# A nanobody against 2-nitropropane dioxygenase from Fusarium solani

## The starting pose

The starting design was a nanobody of 123 residues, with all three CDR loops resting on its target, 2-nitropropane dioxygenase from Fusarium solani. Every structure here was computed, and every verdict on binding is a prediction from a modeled interface, not a measurement.

Target sequence: MPKPLDIDGFECAGHVGESDITNFILLSKARQTLKLPFIASGGFADGHGLAAALCLGTCGINMGTRFMCTQEAPIHDNVKEAIVRAEETDTTLVVRRWKNTTRFYKNKVALEALKVEKESTSGEFEELAPLVNGERFKEVFINGDLEFDVWITGQVMGLIHDIPTCDELVKIIVKEAKIALKEKLSILAPELKL

Starting nanobody: QVQLQESGGGLVQAGGSLRLTCALSERALRFNYVGWFRQPPGKEREFVASLHWSSGITHYTDSVKGRFTISRDNAENTLYLQMNSLKTEDTAVYYCAAGPSLYKGSTNRVKYWGQGTQVTVSS

Modelled complex:
Amino acid sequence: MPKPLDIDGFECAGHVGESDITNFILLSKARQTLKLPFIASGGFADGHGLAAALCLGTCGINMGTRFMCTQEAPIHDNVKEAIVRAEETDTTLVVRRWKNTTRFYKNKVALEALKVEKESTSGEFEELAPLVNGERFKEVFINGDLEFDVWITGQVMGLIHDIPTCDELVKIIVKEAKIALKEKLSILAPELKL
Amino acid sequence: QVQLQESGGGLVQAGGSLRLTCALSERALRFNYVGWFRQPPGKEREFVASLHWSSGITHYTDSVKGRFTISRDNAENTLYLQMNSLKTEDTAVYYCAAGPSLYKGSTNRVKYWGQGTQVTVSS
């Protein structure tokens, strides 16, 4: 079977595109216009998100930020704990002035970059490049210094409240999705008695 | 400052039952894993049971399987441990715990502990 198309919404980590369309709209549009199966990335961290994505027409979801918060993820515990503590508002968008809008974890480097972008009179990307090129981002994951460089996370950080194993995470997500679908079906169709 | 409050401990005869209750603050429930540890006399604190709040998935240490049941009341933010067929070996201080992981006896990710409640099982 060929790989399904992957639809990546505004909520995601990293490059978010320029149209600011979240997956709630983007997936419904994909359902109306695409003939091929598709999966969704960005905005998913739990089984309620999976259930919603399926109802919007996907055949599955892909999760980046959610899997960073697993026991097996090869990143420093400080990064995992930062994600668990974070709110959905703890990301920021930078590089919009050059139409390469990128979502970063809101740390000092990202905020400095945002300040430079807002205040630049030259309009030259070279003023911003040293702050957002991400050359040292892996040092954040290795040493756990959250302020060392820009690094990417999705808005779903505010939905992540645990650090399970990967196997347990899959079980959690599937069970949550089943519960959510059953509960909402009973509201819509109480005559089915499920 | 109190995020977890246990109650329901006491003295009970072997073969009897006891139900422990843990009141959880909203701050404690920001973490999805909640559960029970116990500390027998002269021994280290050990894992008893855990519950993943949003999915309802539970885990038990082998020595309590079939005898203890962990459960929750979402409306009251309350965690329970129903202890049946109690043995003298179950005598311990029982602690409620919350954190991003309580996996398999690890305490390094426990963020909140209760003060403990004594359970004493007499022969």

Numbering runs sequentially along each chain and follows no antibody scheme. The site comprised a central target loop, H161 to T165, and two helices. The binder's CDR1 met the loop and the region around target V84. CDR2 lay along the helix bearing E168, I172 and E176, while CDR3 reached from the loop to the helix bearing D77 and E81. Each new design was made from the best so far, called the working design, and compared with it.

## The central loop and the D77 helix

Design 1 changed N to R at position 32, and predicted binding stayed about the same. The asparagine had hydrogen bonded to target D162 and to the backbone of H161, whereas arginine simply packed against both residues. The mutation was not kept.

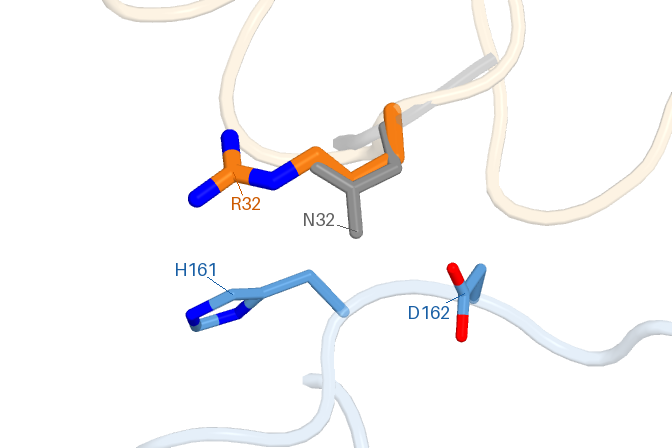
N to R at position 32 beside target H161 and D162, with the old side chain gray, the new one orange and target residues blue. The close-ups each come from a single predicted structure, whose polar contacts are dashed; the description keeps to bonds found in a majority of the models.

Design 2 changed R to W at position 109, which was expected to enhance affinity. Arginine had formed a salt bridge with target D77 and touched I163, but also lay near the like-charged K80. Tryptophan packed against all of these and E81. A broad, neutral ring probably suited this patch of mixed charges, even though binder K111 now came near the positive target R85. This became the working design.

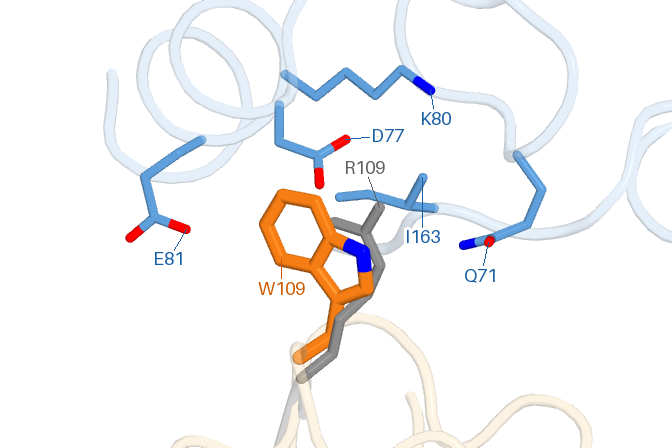
R to W at position 109, with target Q71, D77, K80, E81 and I163.

Design 3 combined F to N at position 31 with P to T at position 100, and predicted binding was weaker. Both positions lost their packing on target V84, although the asparagine found the backbone of H161. Binder R30, N32 and S101 also lost hydrogen bonds. Uncovering the hydrophobic valine may have been costly, and the pair was discarded.

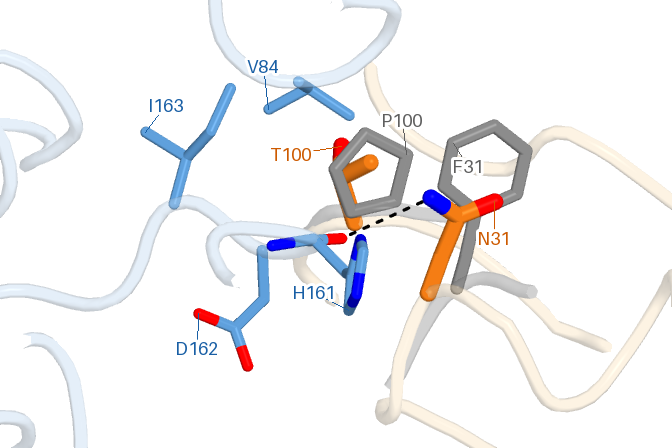
P to T at position 100 and F to N at position 31, with target V84, H161, D162 and I163.

Design 4 tried N to R at position 32 alongside W109, with no clear change in the score. Arginine preserved the backbone bond to target H161 but gave up the hydrogen bond to D162, and binder I57 slipped off target K175. N32 stayed.

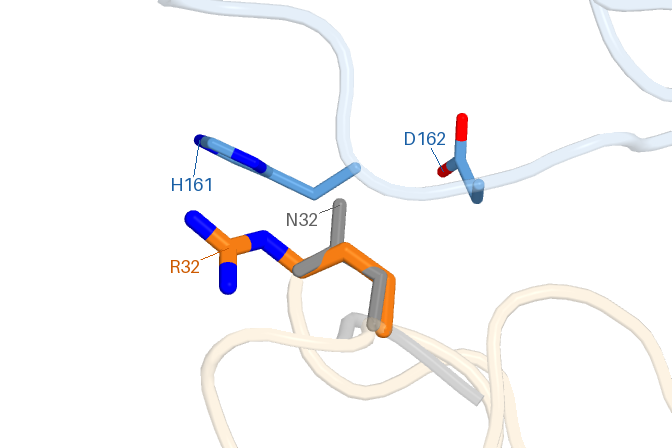
N to R at position 32, with target H161 and D162.

Design 5 paired F to Y at position 31 with N to K at position 108 and was superior by the score. Tyrosine packed on target V84 as phenylalanine had. Lysine, replacing a residue with no steady contact, supplied the salt bridge to target D77 that had left with R109. Binder K111 also moved clear of target R85. The new charge pair is a plausible cause, though neither mutation was tested alone. Both entered the working design.

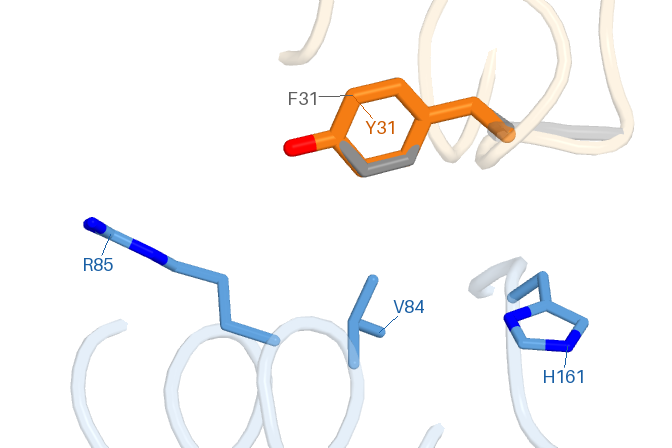
F to Y at position 31, with target V84, R85 and H161.

## The E176 helix and the loop's surroundings

Design 6 made three mutations, S to D at position 54, S to V at position 101 and Y to L at position 103, which together were expected to reduce affinity. Aspartate replaced a hydrogen bond to target E176 with a like charge. Valine, lacking a hydroxyl, lost the bond to Q71, and leucine lost the tyrosine's packing on T165. Any of these could have hurt, and none was kept.

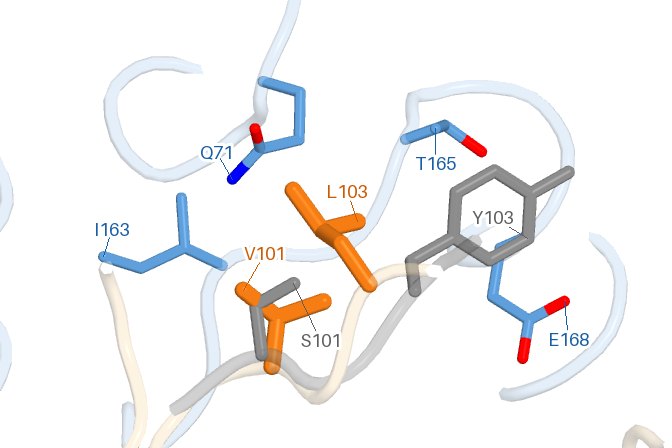
S to V at position 101 and Y to L at position 103, with target Q71, I163, T165 and E168.

Design 7 returned to N to R at position 32, and predicted affinity was again essentially unchanged. The hydrogen bond to target D162 disappeared, while binder S55 gained packing on target K175. The working design stood.

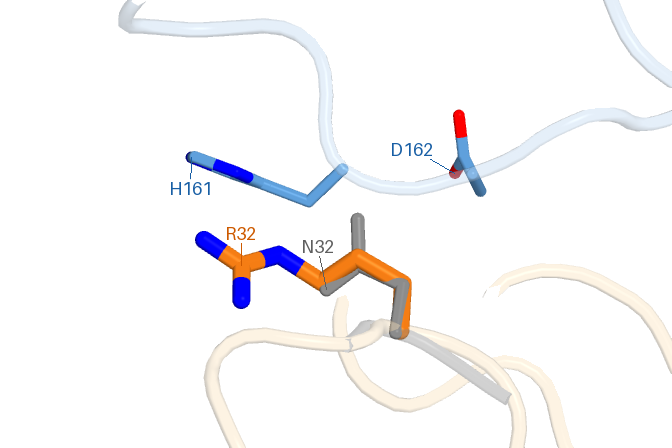
N to R at position 32, near target H161 and D162.

Design 8 changed L to F at position 29 and scored about level. Neither side chain made steady contact with the target, so the larger ring apparently had nothing to add. Leucine was retained.

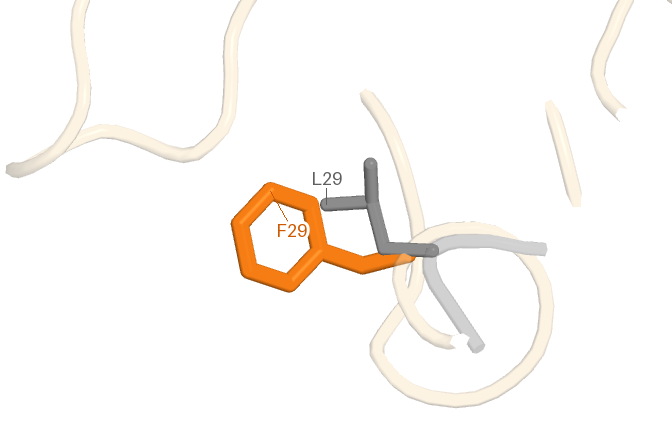
L to F at position 29, with no target residue close enough to be drawn.

Design 9 changed P to E at position 100 and was inferior by the score. Glutamate kept the packing on target V84, D162 and I163, along with the backbone bond to I163, but put a negative charge near E81. Repulsion may have contributed. So may the loss of proline's rigidity, which would also fit the threonine in design 3. Proline stayed.

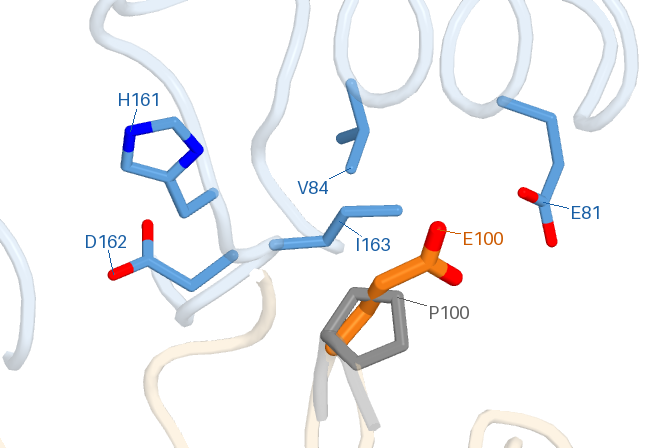
P to E at position 100, with target E81, V84, H161, D162 and I163.

Design 10 combined N to D at position 32, S to G at position 55 and G to V at position 56, and predicted binding was far weaker. Aspartate faced target D162 with a like charge, and glycine lost the serine's hold on I172, K175 and E176. Valine did pack on I172 and K175, but binder S54 lost its bond to target E176 and neighboring contacts shifted. Repulsion and a reshaped CDR2 may both have mattered. The set was dropped.

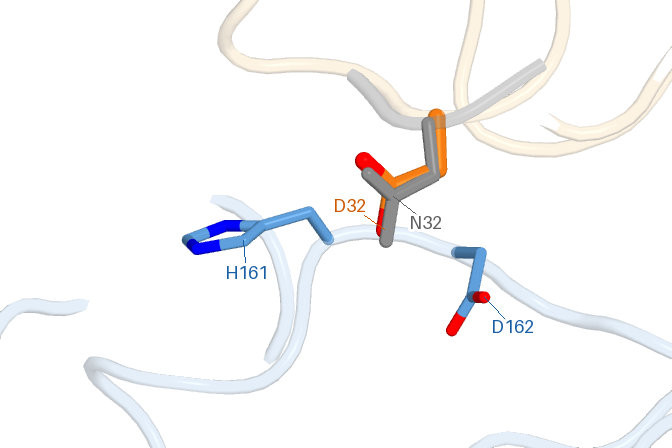
N to D at position 32, with target H161 and D162.

## Side chains across both helices

Design 11 changed Y to A at position 31, H to F at position 52 and I to V at position 57, and was expected to reduce affinity sharply. It could not be docked with confidence, so its contacts are unknown. The original residues had covered target V84, hydrogen bonded to D162 and packed along K171, I172 and K175. All three were retained.

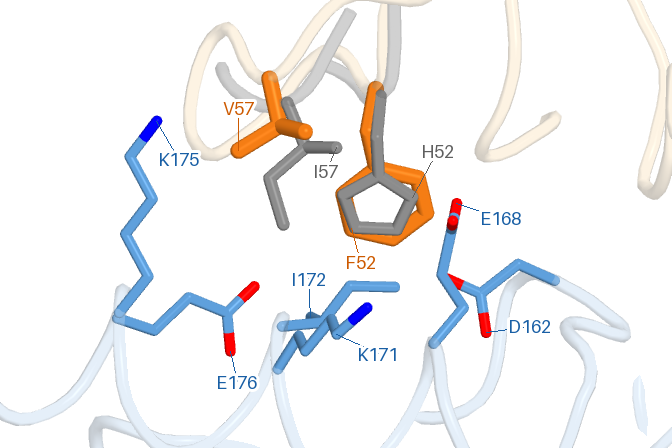
I to V at position 57 and H to F at position 52, laid onto the earlier pose, with target D162, E168, K171, I172, K175 and E176.

Design 12 joined N to R at position 32 with V to L at position 34, leaving predicted binding much as before. Arginine again packed on target H161 and D162, while position 34 stayed out of steady contact. Neither mutation was adopted.

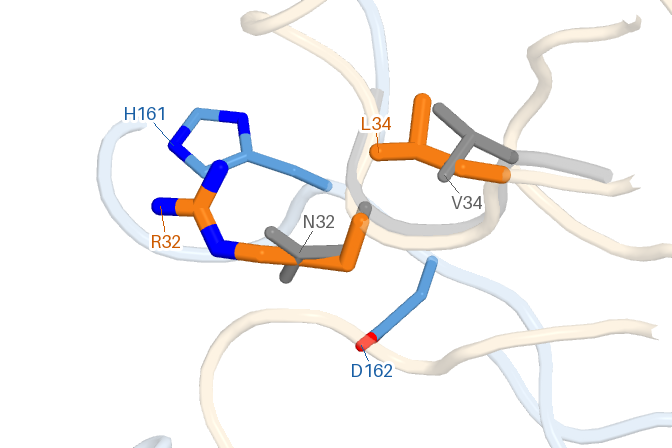
N to R at position 32 and V to L at position 34, with target H161 and D162.

Design 13 changed H to L at position 52, W to N at position 109 and K to N at position 111, and was far inferior by the score. No reliable pose emerged. The mutations removed the histidine that bonded to target D162, the ring over D77, E81 and I163, and the lysine paired with E81. Perhaps too many anchors went at once. The design was set aside.

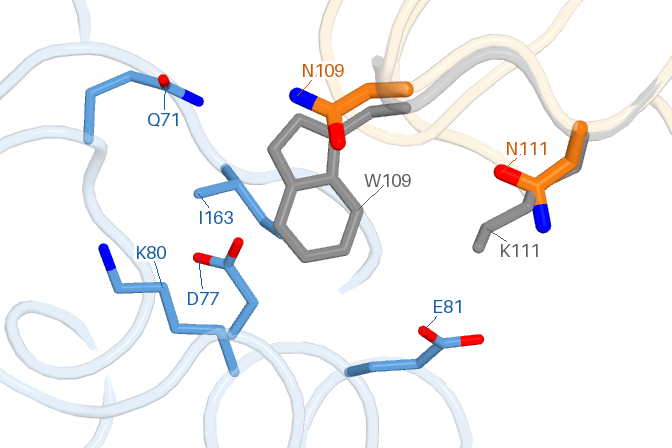
W to N at position 109 and K to N at position 111, laid onto the earlier pose, with target Q71, D77, K80, E81 and I163.

## Around H161, Q71 and the CDR2 contact

Design 14 combined R to Y at position 30, N to R at position 32 and L to F at position 102, and predicted binding was stronger. R30 had formed a salt bridge with target E87 and hydrogen bonds to R85, A86 and H161. Tyrosine instead packed on H161 and hydrogen bonded to it and to the backbone of V84. R32 behaved as before, and position 102 remained without steady contact. The ring against H161 may explain the gain, but it was not isolated. All three mutations passed into the working design.

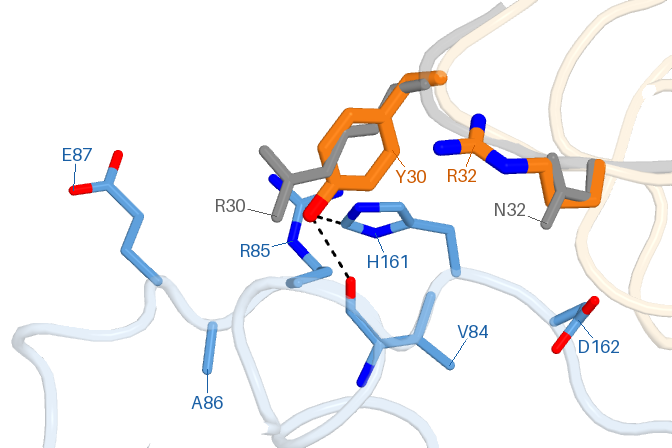
R to Y at position 30 and N to R at position 32, with target V84, R85, A86, E87, H161 and D162.

Design 15 changed R to N at position 32, with little effect on predicted affinity. Asparagine regained its hydrogen bond to target D162 and lost packing on H161. This suggested that the previous gain came from position 30, position 102 or both. R32 remained.

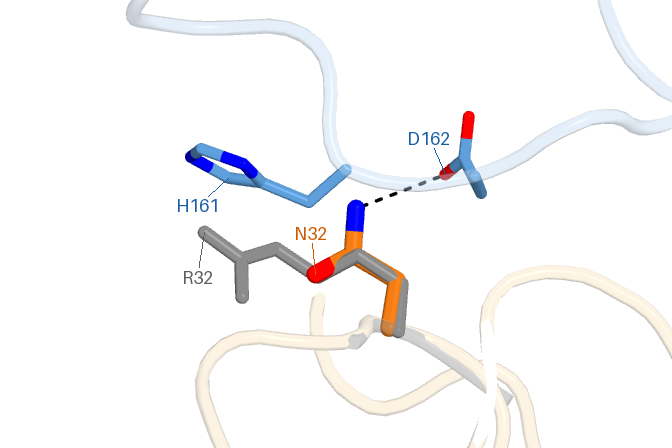
R to N at position 32, with target H161 and D162.

Design 16 changed Y to R at position 30, Y to F at position 33 and S to T at position 101, and predicted binding weakened. Arginine lost the hydrogen bond to target H161, and phenylalanine lost the one to E168. Threonine kept the bond to Q71 and added one to the backbone of I163. The missing tyrosine hydroxyls may have outweighed that addition, and the set was rejected.

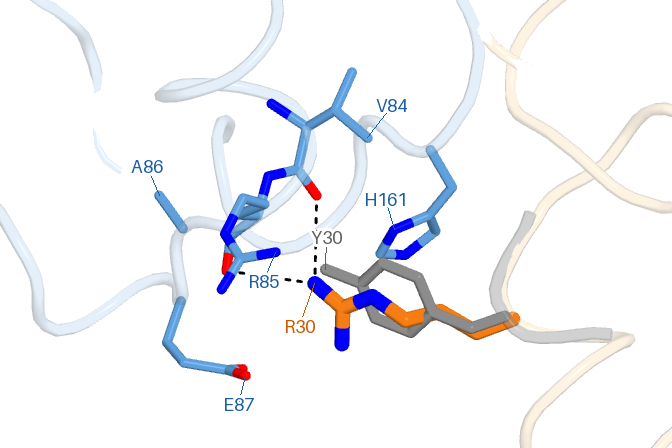
Y to R at position 30, with target V84, R85, A86, E87 and H161.

Design 17 paired Y to F at position 31 with S to T at position 101 and proved inferior by the score. Both positions kept their contacts, which therefore do not explain the result. Elsewhere, binder Y33 and S55 lost packing on target P164 and K175, respectively. Neither mutation was kept.

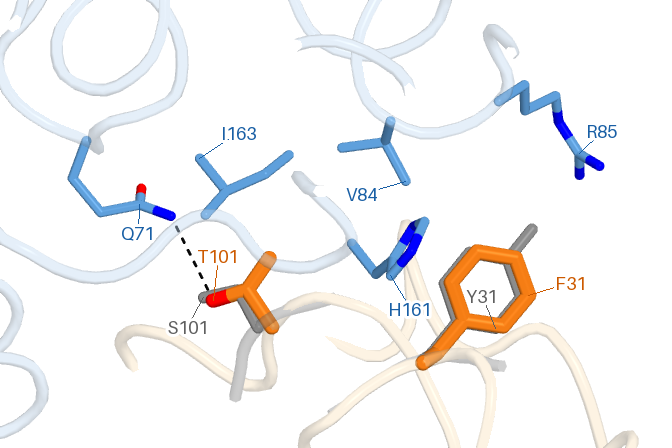
S to T at position 101 and Y to F at position 31, with target Q71, V84, R85, H161 and I163.

Design 18 changed S to R at position 55, I to R at position 57 and Y to F at position 103, and was expected to reduce affinity greatly. R55 formed salt bridges with target D162 and E176 but approached the like-charged R66. R57 abandoned the isoleucine's packing and only grazed E168, while F103 kept the tyrosine's contacts. Binder R32, Y33 and H52 lost contacts too. The long, charged side chains probably disturbed a close fit, and the working design was unchanged.

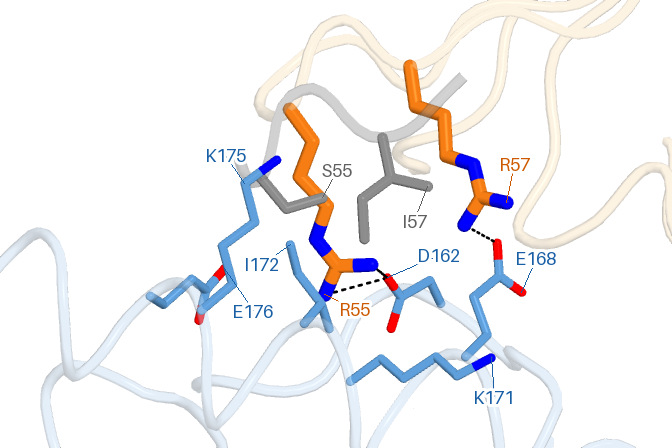
S to R at position 55 and I to R at position 57, with target D162, E168, K171, I172, K175 and E176.

## What the target wants

The best overall was design 14, with a confidently modeled interface and far stronger predicted binding than the start. It carried the new residues Y30, Y31, R32, F102, K108 and W109.

Final nanobody: QVQLQESGGGLVQAGGSLRLTCALSERALYYRYVGWFRQPPGKEREFVASLHWSSGITHYTDSVKGRFTISRDNAENTLYLQMNSLKTEDTAVYYCAAGPSFYKGSTKWVKYWGQGTQVTVSS

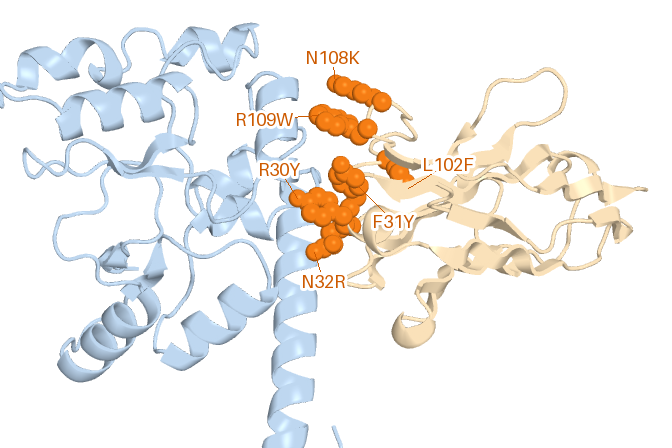
The final complex, with the target pale blue, the binder pale orange and side chains that differ from the start as orange spheres.

On the D77 helix, the predictions favor a broad aromatic at binder position 109, the only gain traced to a single mutation, flanked by lysines at 108 and 111 that pair with target D77 and E81. Around the central loop, they favor proline at 100, whose backbone bonds to target I163, and tyrosines at 30, 31 and 33 against H161, V84 and D162. Binder position 32 accepted either asparagine or arginine.

Along the other helix, the favored designs kept binder H52, S54, S55 and H59 for hydrogen bonds and I57 for packing around target I172. Binder S101 and Y103 held the edge near target Q71. Most of these preferences rest on grouped mutations and are less certain.

The predictions argue against acidic side chains facing target E81, D162 or E176, against long charged residues at binder positions 55 and 57, and against giving up packing on target V84 or I172.